# Reading side-chain changes in a nanobody against a Desulfurococcus protein

The target is a transcriptional regulator-like protein from Desulfurococcus, possibly a single domain of it.

Target sequence: MKAFCEVLNRKIMPTAKSYIAVKLVREYGFTQLEVARILDMKQSAVNYVLTGRRKPKYYESLLSIHGFKQLLDETAASLGTGGSIGFNQCDLCRSLFLRGLYRSVIEAVGEPVDELISPARG

Starting nanobody, numbered sequentially rather than by an antibody scheme: DVQLVESGGGLVQAGGSLRLSCAASGFTFSDYYMYWGRQAPGKGREWVSGIWPDHNTAAYASSVKGRFTISRDNAKNTLYLQMNNLKPEDTALYYCAKRGSITLSPSSHYVELYWGQGTQVTVSS

Structure prediction before any mutation:
């Protein structure tokens, strides 16, 4: 049985960071270096995402979930306008739980949702 | 000291137009990405439009694209927002903004923002 945080970190976070990185650069006027620091990414990874050289495996399936895309749009806006003090795995996990998105995102990455061990109990 | 002073707001009927101005001082205006945001009563801040330095490049929120035009006059240190075909949903306090320092830590990232007190736009139906 896999822990949810393992699935989140390996299969969901890459899409979240890639989507937010593009919005921060192309809409909110951040440099690639600034985005790399805000999102804890290598600068080369930010460049690869922006030039289309890198696309996370589950990008299309996750972003087709309207609630998930909306969450990422709001996260990018909060980071871009100074409303948020950070972005990390725990923030995303909490938001997915509070918005009822757990099942949808787990299914979108091909995991058996009923077999995951949730770290949110801790 | 960074100062941003917005003006040009007011009461206008739906379908009308307004032009907002933001007088900037205390920094080299021509070096910075600048943006307009707005805040409706009881809601969070919403990014509206941004403009890059030394480019004619601008970005717009989907809710205003095609109706609003951001521009800048670097010689006058002034940012503008031309708002056409205004709707009641555009009613908000409008402010211009500039980023400051970015603070990084293992647990959080902080983006410093400067913004003015804003100018009220009220669109009646």
């Amino acid at each position: 049985m896999k822990a949810f945080c393992e699935v989140l970190n390996r299969k969901i976070m890459p899409t979240a960071k890639s989507y937010i990185a593009v919005k921060l650069v192309r809409e909110y006027g951040f440099t690639q270096l600034e985005v790399a620091r805000i999102l804890d990414m290598k600068q080369s990874a930010v460049n690869y995402v922006l030039t289309g050289r890198r696309k996370p495996k589950y990008y299309e399936s996750l972003l087709s979930i309207h609630g998930f895309k909306q969450l990422l749009d709001e996260t990018a806006a909060s980071l871009g306008t100074g409303g948020s003090i950070g972005f990390n795995q725990c923030d995303l996990c909490r938001s997915l739980f509070l918005r009822g998105l757990y099942r949808s995102v787990i299914e979108a990455v091909g995991e058996p949702v009923d077999e995951l061990i949730s770290p949110a109990r801790g | 000291d960074v100062q941003l002073v917005e003006s040009g707001g007011g009461l206008v009927q739906a379908g009308g137009s307004l032009r907002l101005s933001c007088a900037a001082s205390g920094f080299t205006f021509s070096d910075y990405y600048m943006y307009w945001g707005r805040q409706a009563p009881g809601k969070g801040r919403e990014w509206v439009s941004g403009i890059w330095p030394d480019h004619n490049t601008a970005a717009y929120a989907s809710s205003v694209k095609g109706r609003f035009t951001i521009s800048r006059d670097n010689a006058k240190n002034t940012l503008y927002l031309q708002m056409n075909n205004l709707k009641p949903e555009d009613t908000a306090l409008y402010y211009c903004a500039k980023r400051g320092s970015i603070t990084l830590s293992p647990s959080s990232h902080y983006v410093e923002l400067y913004w003015g007190q804003g100018t009220q736009v009220t669109v009646s139906s």

Every structure and binding outcome here is a computer prediction, not a measurement.

## Y to N at position 33

The binder's Y33, in CDR1, hydrogen-bonds to the backbone of target E27 and rests against E27, Y28 and G29. Can asparagine, a smaller hydrogen-bond donor, do the same job?

The candidate is predicted to bind far worse than the starting design, which remains the running best. It has no reliable modelled placement on the target. Asparagine is probably too short to reach that backbone or cover the same surface.

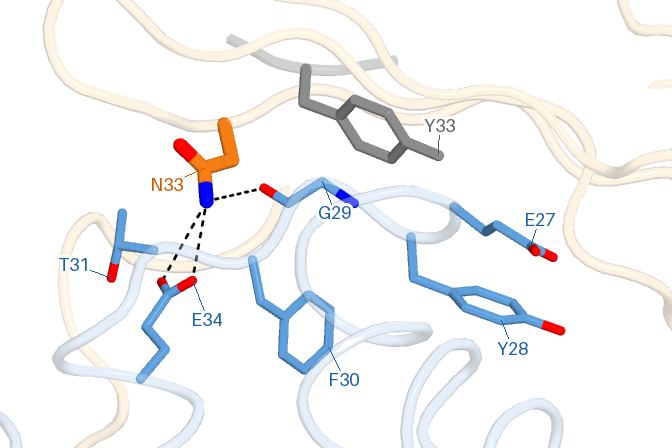
Y to N at position 33 near target E27, Y28, G29 and F30, with the old side chain gray, the new one orange and target residues blue. The close-ups each come from a single predicted structure, whose polar contacts are dashed; a bond that most other predictions lack is treated as absent in the text.

## W to E at position 52

In CDR2, the binder's W52 lies against target R26, E27 and G29. What happens when glutamate brings a negative charge to this mixed patch?

Predicted binding is greatly reduced, and the model finds no convincing complex. Losing the broad indole ring likely costs packing, and repulsion from target E27 may outweigh any attraction to R26.

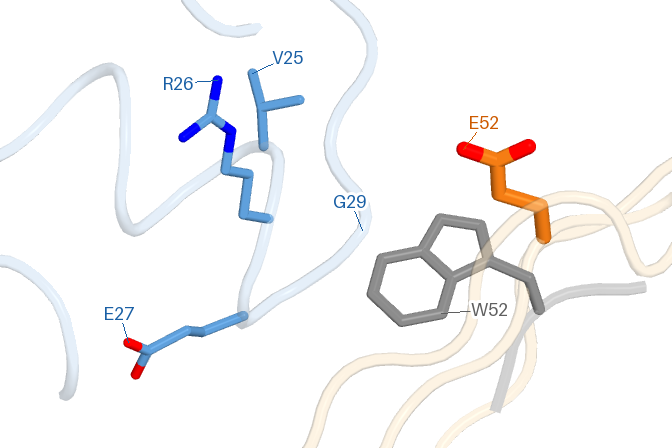
W to E at position 52, with target V25, R26, E27 and G29.

## Y to H at position 33

Histidine offers both an aromatic ring and a hydrogen-bonding group. Can it replace the binder's Y33 against target E27, Y28 and G29?

This candidate is far inferior by the score, and its binding geometry is uncertain. The smaller, more polar ring may be unable to span the distance that tyrosine covers to the target backbone.

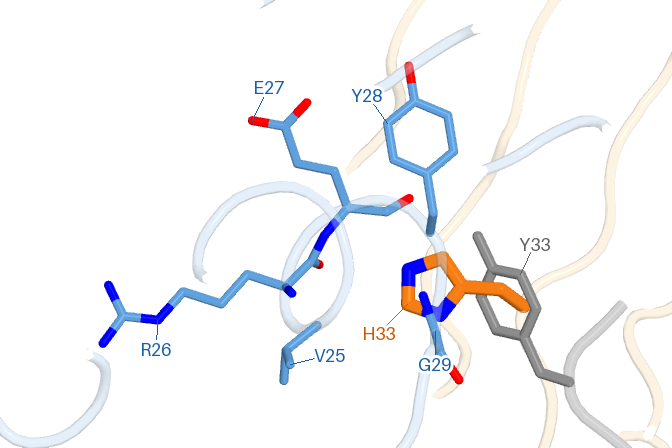
Y to H at position 33, beside the target stretch from V25 to G29.

## Y to M at position 33

Methionine is long, flexible and hydrophobic. How does it fare on target E27, Y28 and G29, where the binder's tyrosine sits?

The predicted effect is strongly negative, with no dependable structure to inspect. Methionine has neither the flat ring nor the hydroxyl, which suggests that hydrophobic bulk alone is insufficient here.

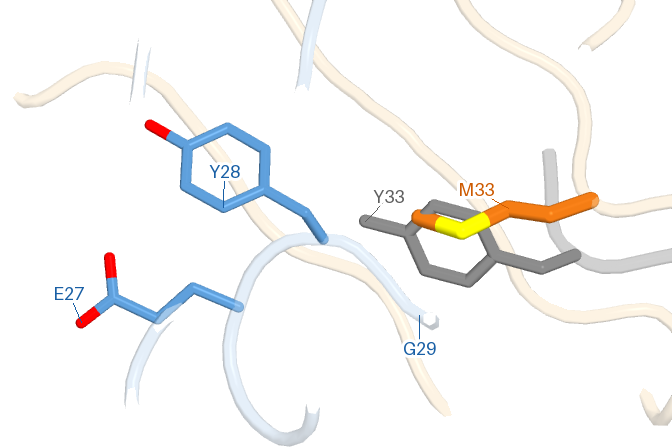
Y to M at position 33, with target E27, Y28 and G29.

## W to S at position 52

Serine is small and uncharged. What follows when it replaces the binder's tryptophan over target R26, E27 and G29?

The candidate is predicted to bind worse, though the drop is smaller than with glutamate. Its position on the target is unresolved. A reasonable reading is that removing the ring carries one cost and adding a negative charge carries another.

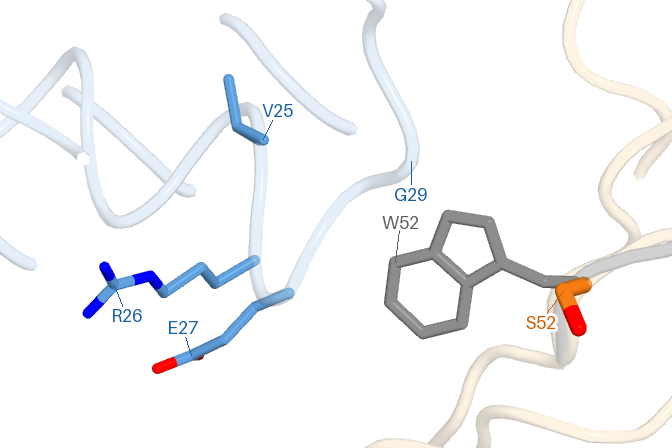
W to S at position 52, laid onto the earlier design's pose, with target V25, R26, E27 and G29.

## R to G at position 99

The binder's R99, in CDR3, hydrogen-bonds to the backbone of target Y28 and G29 and leans on F30. How does the design respond to glycine, which trades the side chain for flexibility?

Predicted binding is sharply reduced, and no trustworthy arrangement emerges. Arginine can donate several hydrogen bonds to backbone carbonyls, so its removal probably takes away an anchor and may also loosen the loop.

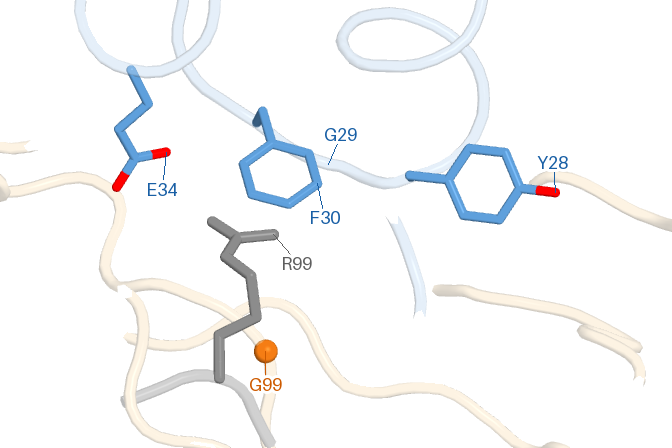
R to G at position 99, overlaid on the earlier design's pose, with target Y28, G29, F30 and E34.

## Y to N at position 35

The binder's Y35, in CDR1, sits against target T81. Would a compact amide suit that threonine?

The predicted effect is negative, and the model cannot place the nanobody with confidence. Asparagine could hydrogen-bond with threonine in principle, but it likely falls short of the surface that tyrosine reaches.

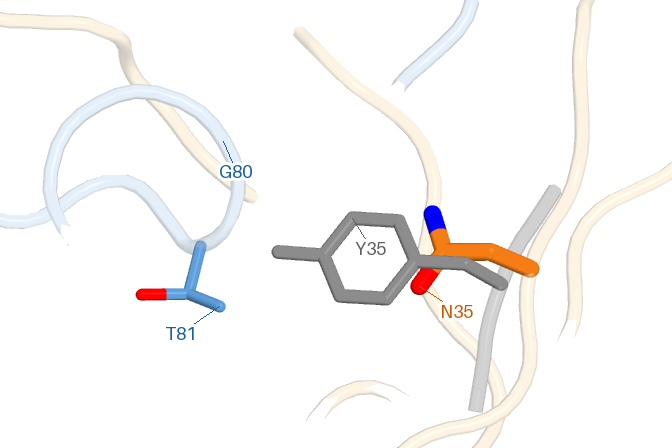
Y to N at position 35, with target G80 and T81.

## Y to K at position 33

The binder's Y33 touches target Y28 and G29 as well as the acidic E27. Could a positively charged lysine take advantage of that neighbor?

The candidate is predicted to bind much worse and has no well-defined docking. Asparagine, histidine, methionine and lysine all lose heavily here, suggesting that the site depends on tyrosine's combination of a large ring and a hydroxyl at its tip.

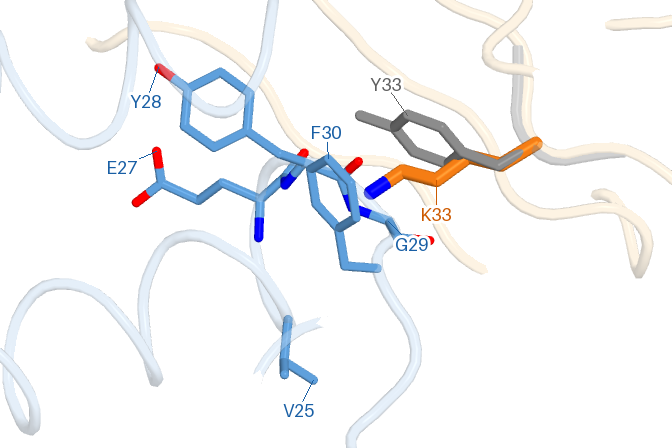
Y to K at position 33, laid onto the earlier design's pose, with target E27, Y28, G29 and F30.

## L to F at position 104

In CDR3, the binder's L104 contacts target R37. What does a larger, aromatic side chain do in its place?

Predicted binding is greatly improved, and this candidate becomes the running best. F104 still lies against R37, so the contacts alone do not explain the gain. A flat ring may cover arginine's long side chain more fully or form a cation–π interaction with it.

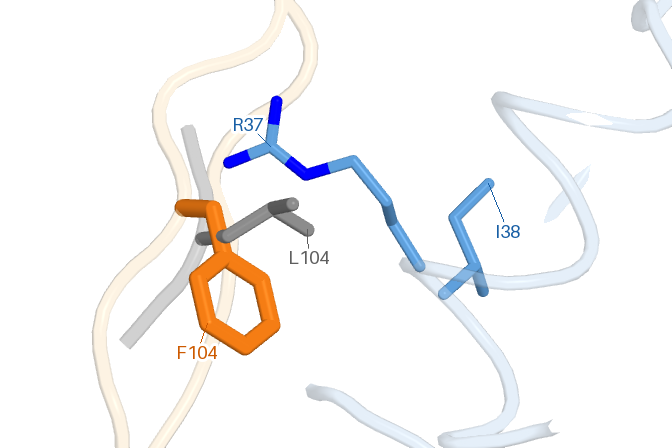
L to F at position 104, with target R37 and I38.

## V to E at position 111

The binder's V111, also in CDR3, only grazes target G83. With F104 in place, is there room here for glutamate?

The candidate is far inferior to the running best by the score, and no credible binding mode is found. Such a light contact hardly accounts for the loss. Glutamate may put an unpaired charge near the target's loop, or lack the extended backbone preference that valine brings.

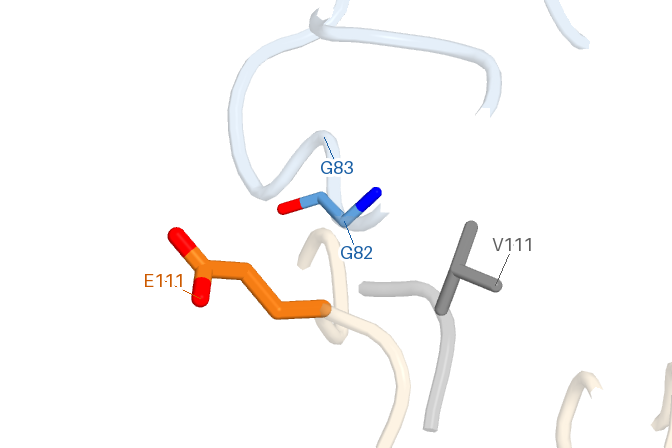
V to E at position 111, superimposed on the earlier design's pose, with target G82 and G83.

## H to G at position 55

The binder's H55, in CDR2, makes no consistent contact with the target. Does changing it to glycine matter?

The predicted effect is positive, and G55 joins F104 in the running best. Glycine makes no lasting contact either, although binder V111 now settles against target G83. The benefit is presumably indirect, perhaps because glycine lets CDR2 turn with less strain.

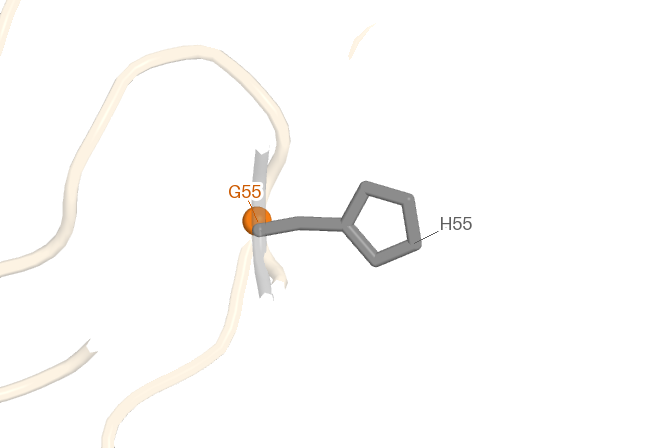
H to G at position 55, with no target residue near enough to be drawn.

## W to H at position 52

The binder's W52 still covers target R26, E27 and G29. Can histidine's smaller aromatic ring serve there?

Predicted binding is reduced, so tryptophan stays. H52 touches target R26 and hydrogen-bonds to its backbone, but gives up E27 and G29. Binder Y33 gains packing with target E27, while binder W47, H109 and V111 lose theirs with target E27, I85 and G83, respectively. Together with glutamate and serine, this suggests that tryptophan's breadth is worth more than an added polar interaction.

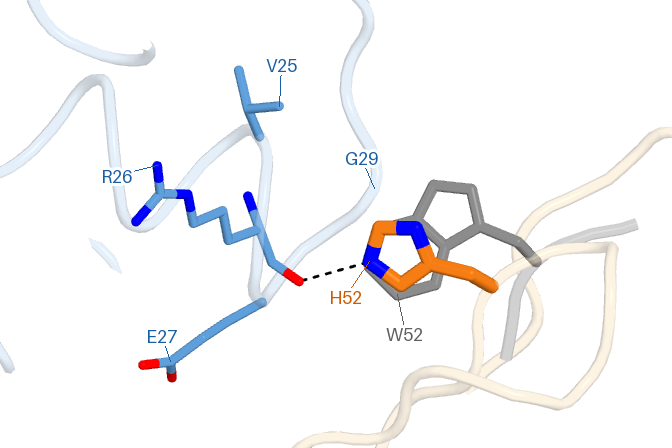
W to H at position 52, with target V25, R26, E27 and G29.

## Y to L at position 35

Leucine is hydrophobic but has no ring. How does it compare with the binder's Y35 against target T81?

The candidate is predicted to bind worse and is set aside. L35 only brushes target G80. Binder L113 shifts from target G83 to T81, binder R99 loses a hydrogen bond to the target's G80 backbone, and binder V111 loses its packing with G83. As with asparagine, the shorter side chain seems to leave this part of the target poorly supported.

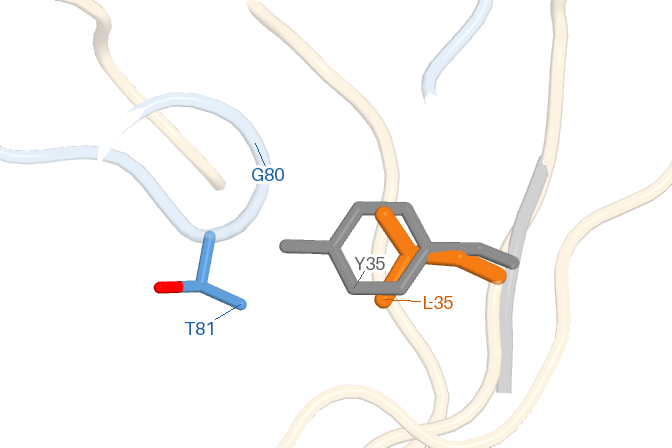
Y to L at position 35, with target G80 and T81.

## H to K at position 109

The binder's H109, in CDR3, hydrogen-bonds to the backbone of target R37, rests on I38 and I85, and shares a backbone-to-backbone hydrogen bond with I85. What does lysine make of this setting?

The candidate is superior by the score, and K109 is carried into the running best. Lysine keeps both hydrogen bonds, adds one to the backbone of target I38 and forms a salt bridge with target D40. Its packing partners are now I85 and G86. Binder F104 also gains contact with target I85, while binder I102 loses target F30. The likely advantage is reach, since a long chain delivers a positive charge to backbone carbonyls and an acidic side chain together.

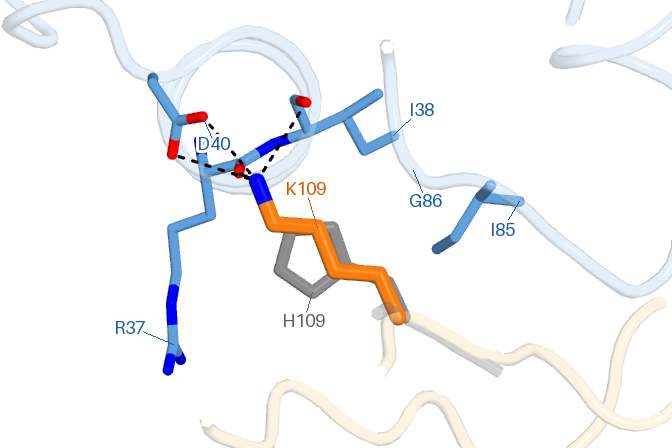
H to K at position 109, with target R37, I38, D40, I85 and G86.

## I to N at position 102

The binder's I102, in CDR3, lies against target E34. Would polar asparagine be a good partner for that glutamate?

The predicted effect is strongly negative, so isoleucine is kept. N102 holds no steady contact. Binder K109 loses its hydrogen bonds to target R37 and I38, and binder F104 parts from target I85. Binder Y35 gains a hydrogen bond to the target's T81 backbone and binder T103 moves against E34, apparently without compensating. Isoleucine's hydrophobic bulk may help hold CDR3 in shape for its other contacts.

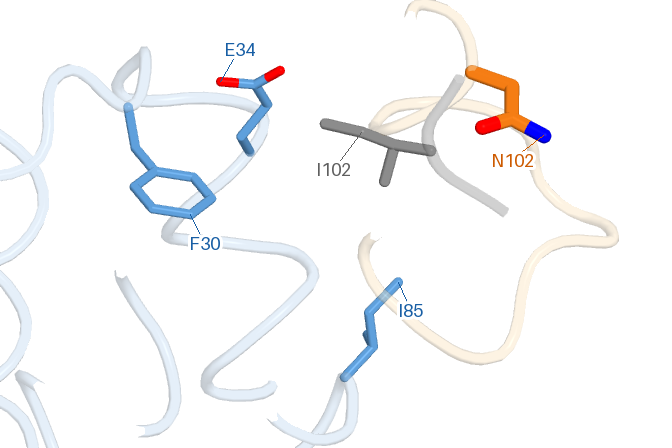
I to N at position 102, with target F30, E34 and I85.

## The resulting design and what the target wants

The best design overall carries L to F at position 104, H to G at position 55 and H to K at position 109. It is predicted to bind far better than the start, and its interface is modelled with confidence.

Final sequence: DVQLVESGGGLVQAGGSLRLSCAASGFTFSDYYMYWGRQAPGKGREWVSGIWPDGNTAAYASSVKGRFTISRDNAKNTLYLQMNNLKPEDTALYYCAKRGSITFSPSSKYVELYWGQGTQVTVSS

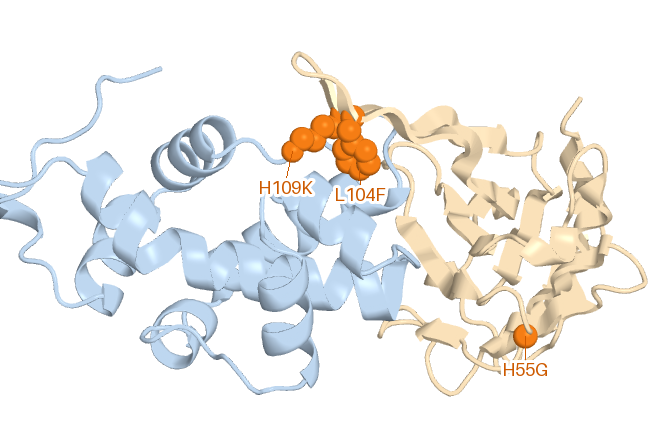
The whole final complex, with the target pale blue, the binder pale orange and the side chains that differ from the start as orange spheres.

Along target R26 to F30, the predictions favor large aromatics and hydrogen bonds to the backbone, supplied by the binder's Y33, W52 and R99. Binder Y35 offers the reach that target T81 appears to need. Binder W47, A59 and L113 also touch the target, but no candidate tests them.

Around target E34 to D40 and the G82 to G86 loop, the predictions favor a CDR3 with hydrophobic I102 and V111, an aromatic ring at 104 and a long, positive side chain at 109. Away from direct contact, they favor glycine at binder position 55.

They argue against shrinking the binder's aromatics at 33, 35 and 52, removing its arginine at 99, placing glutamate at 52 or 111, and putting a small polar residue at 102. Even beside charged target residues, the predictions generally favor keeping close packing, with charge added where it can reach a partner while preserving the existing hydrogen bonds.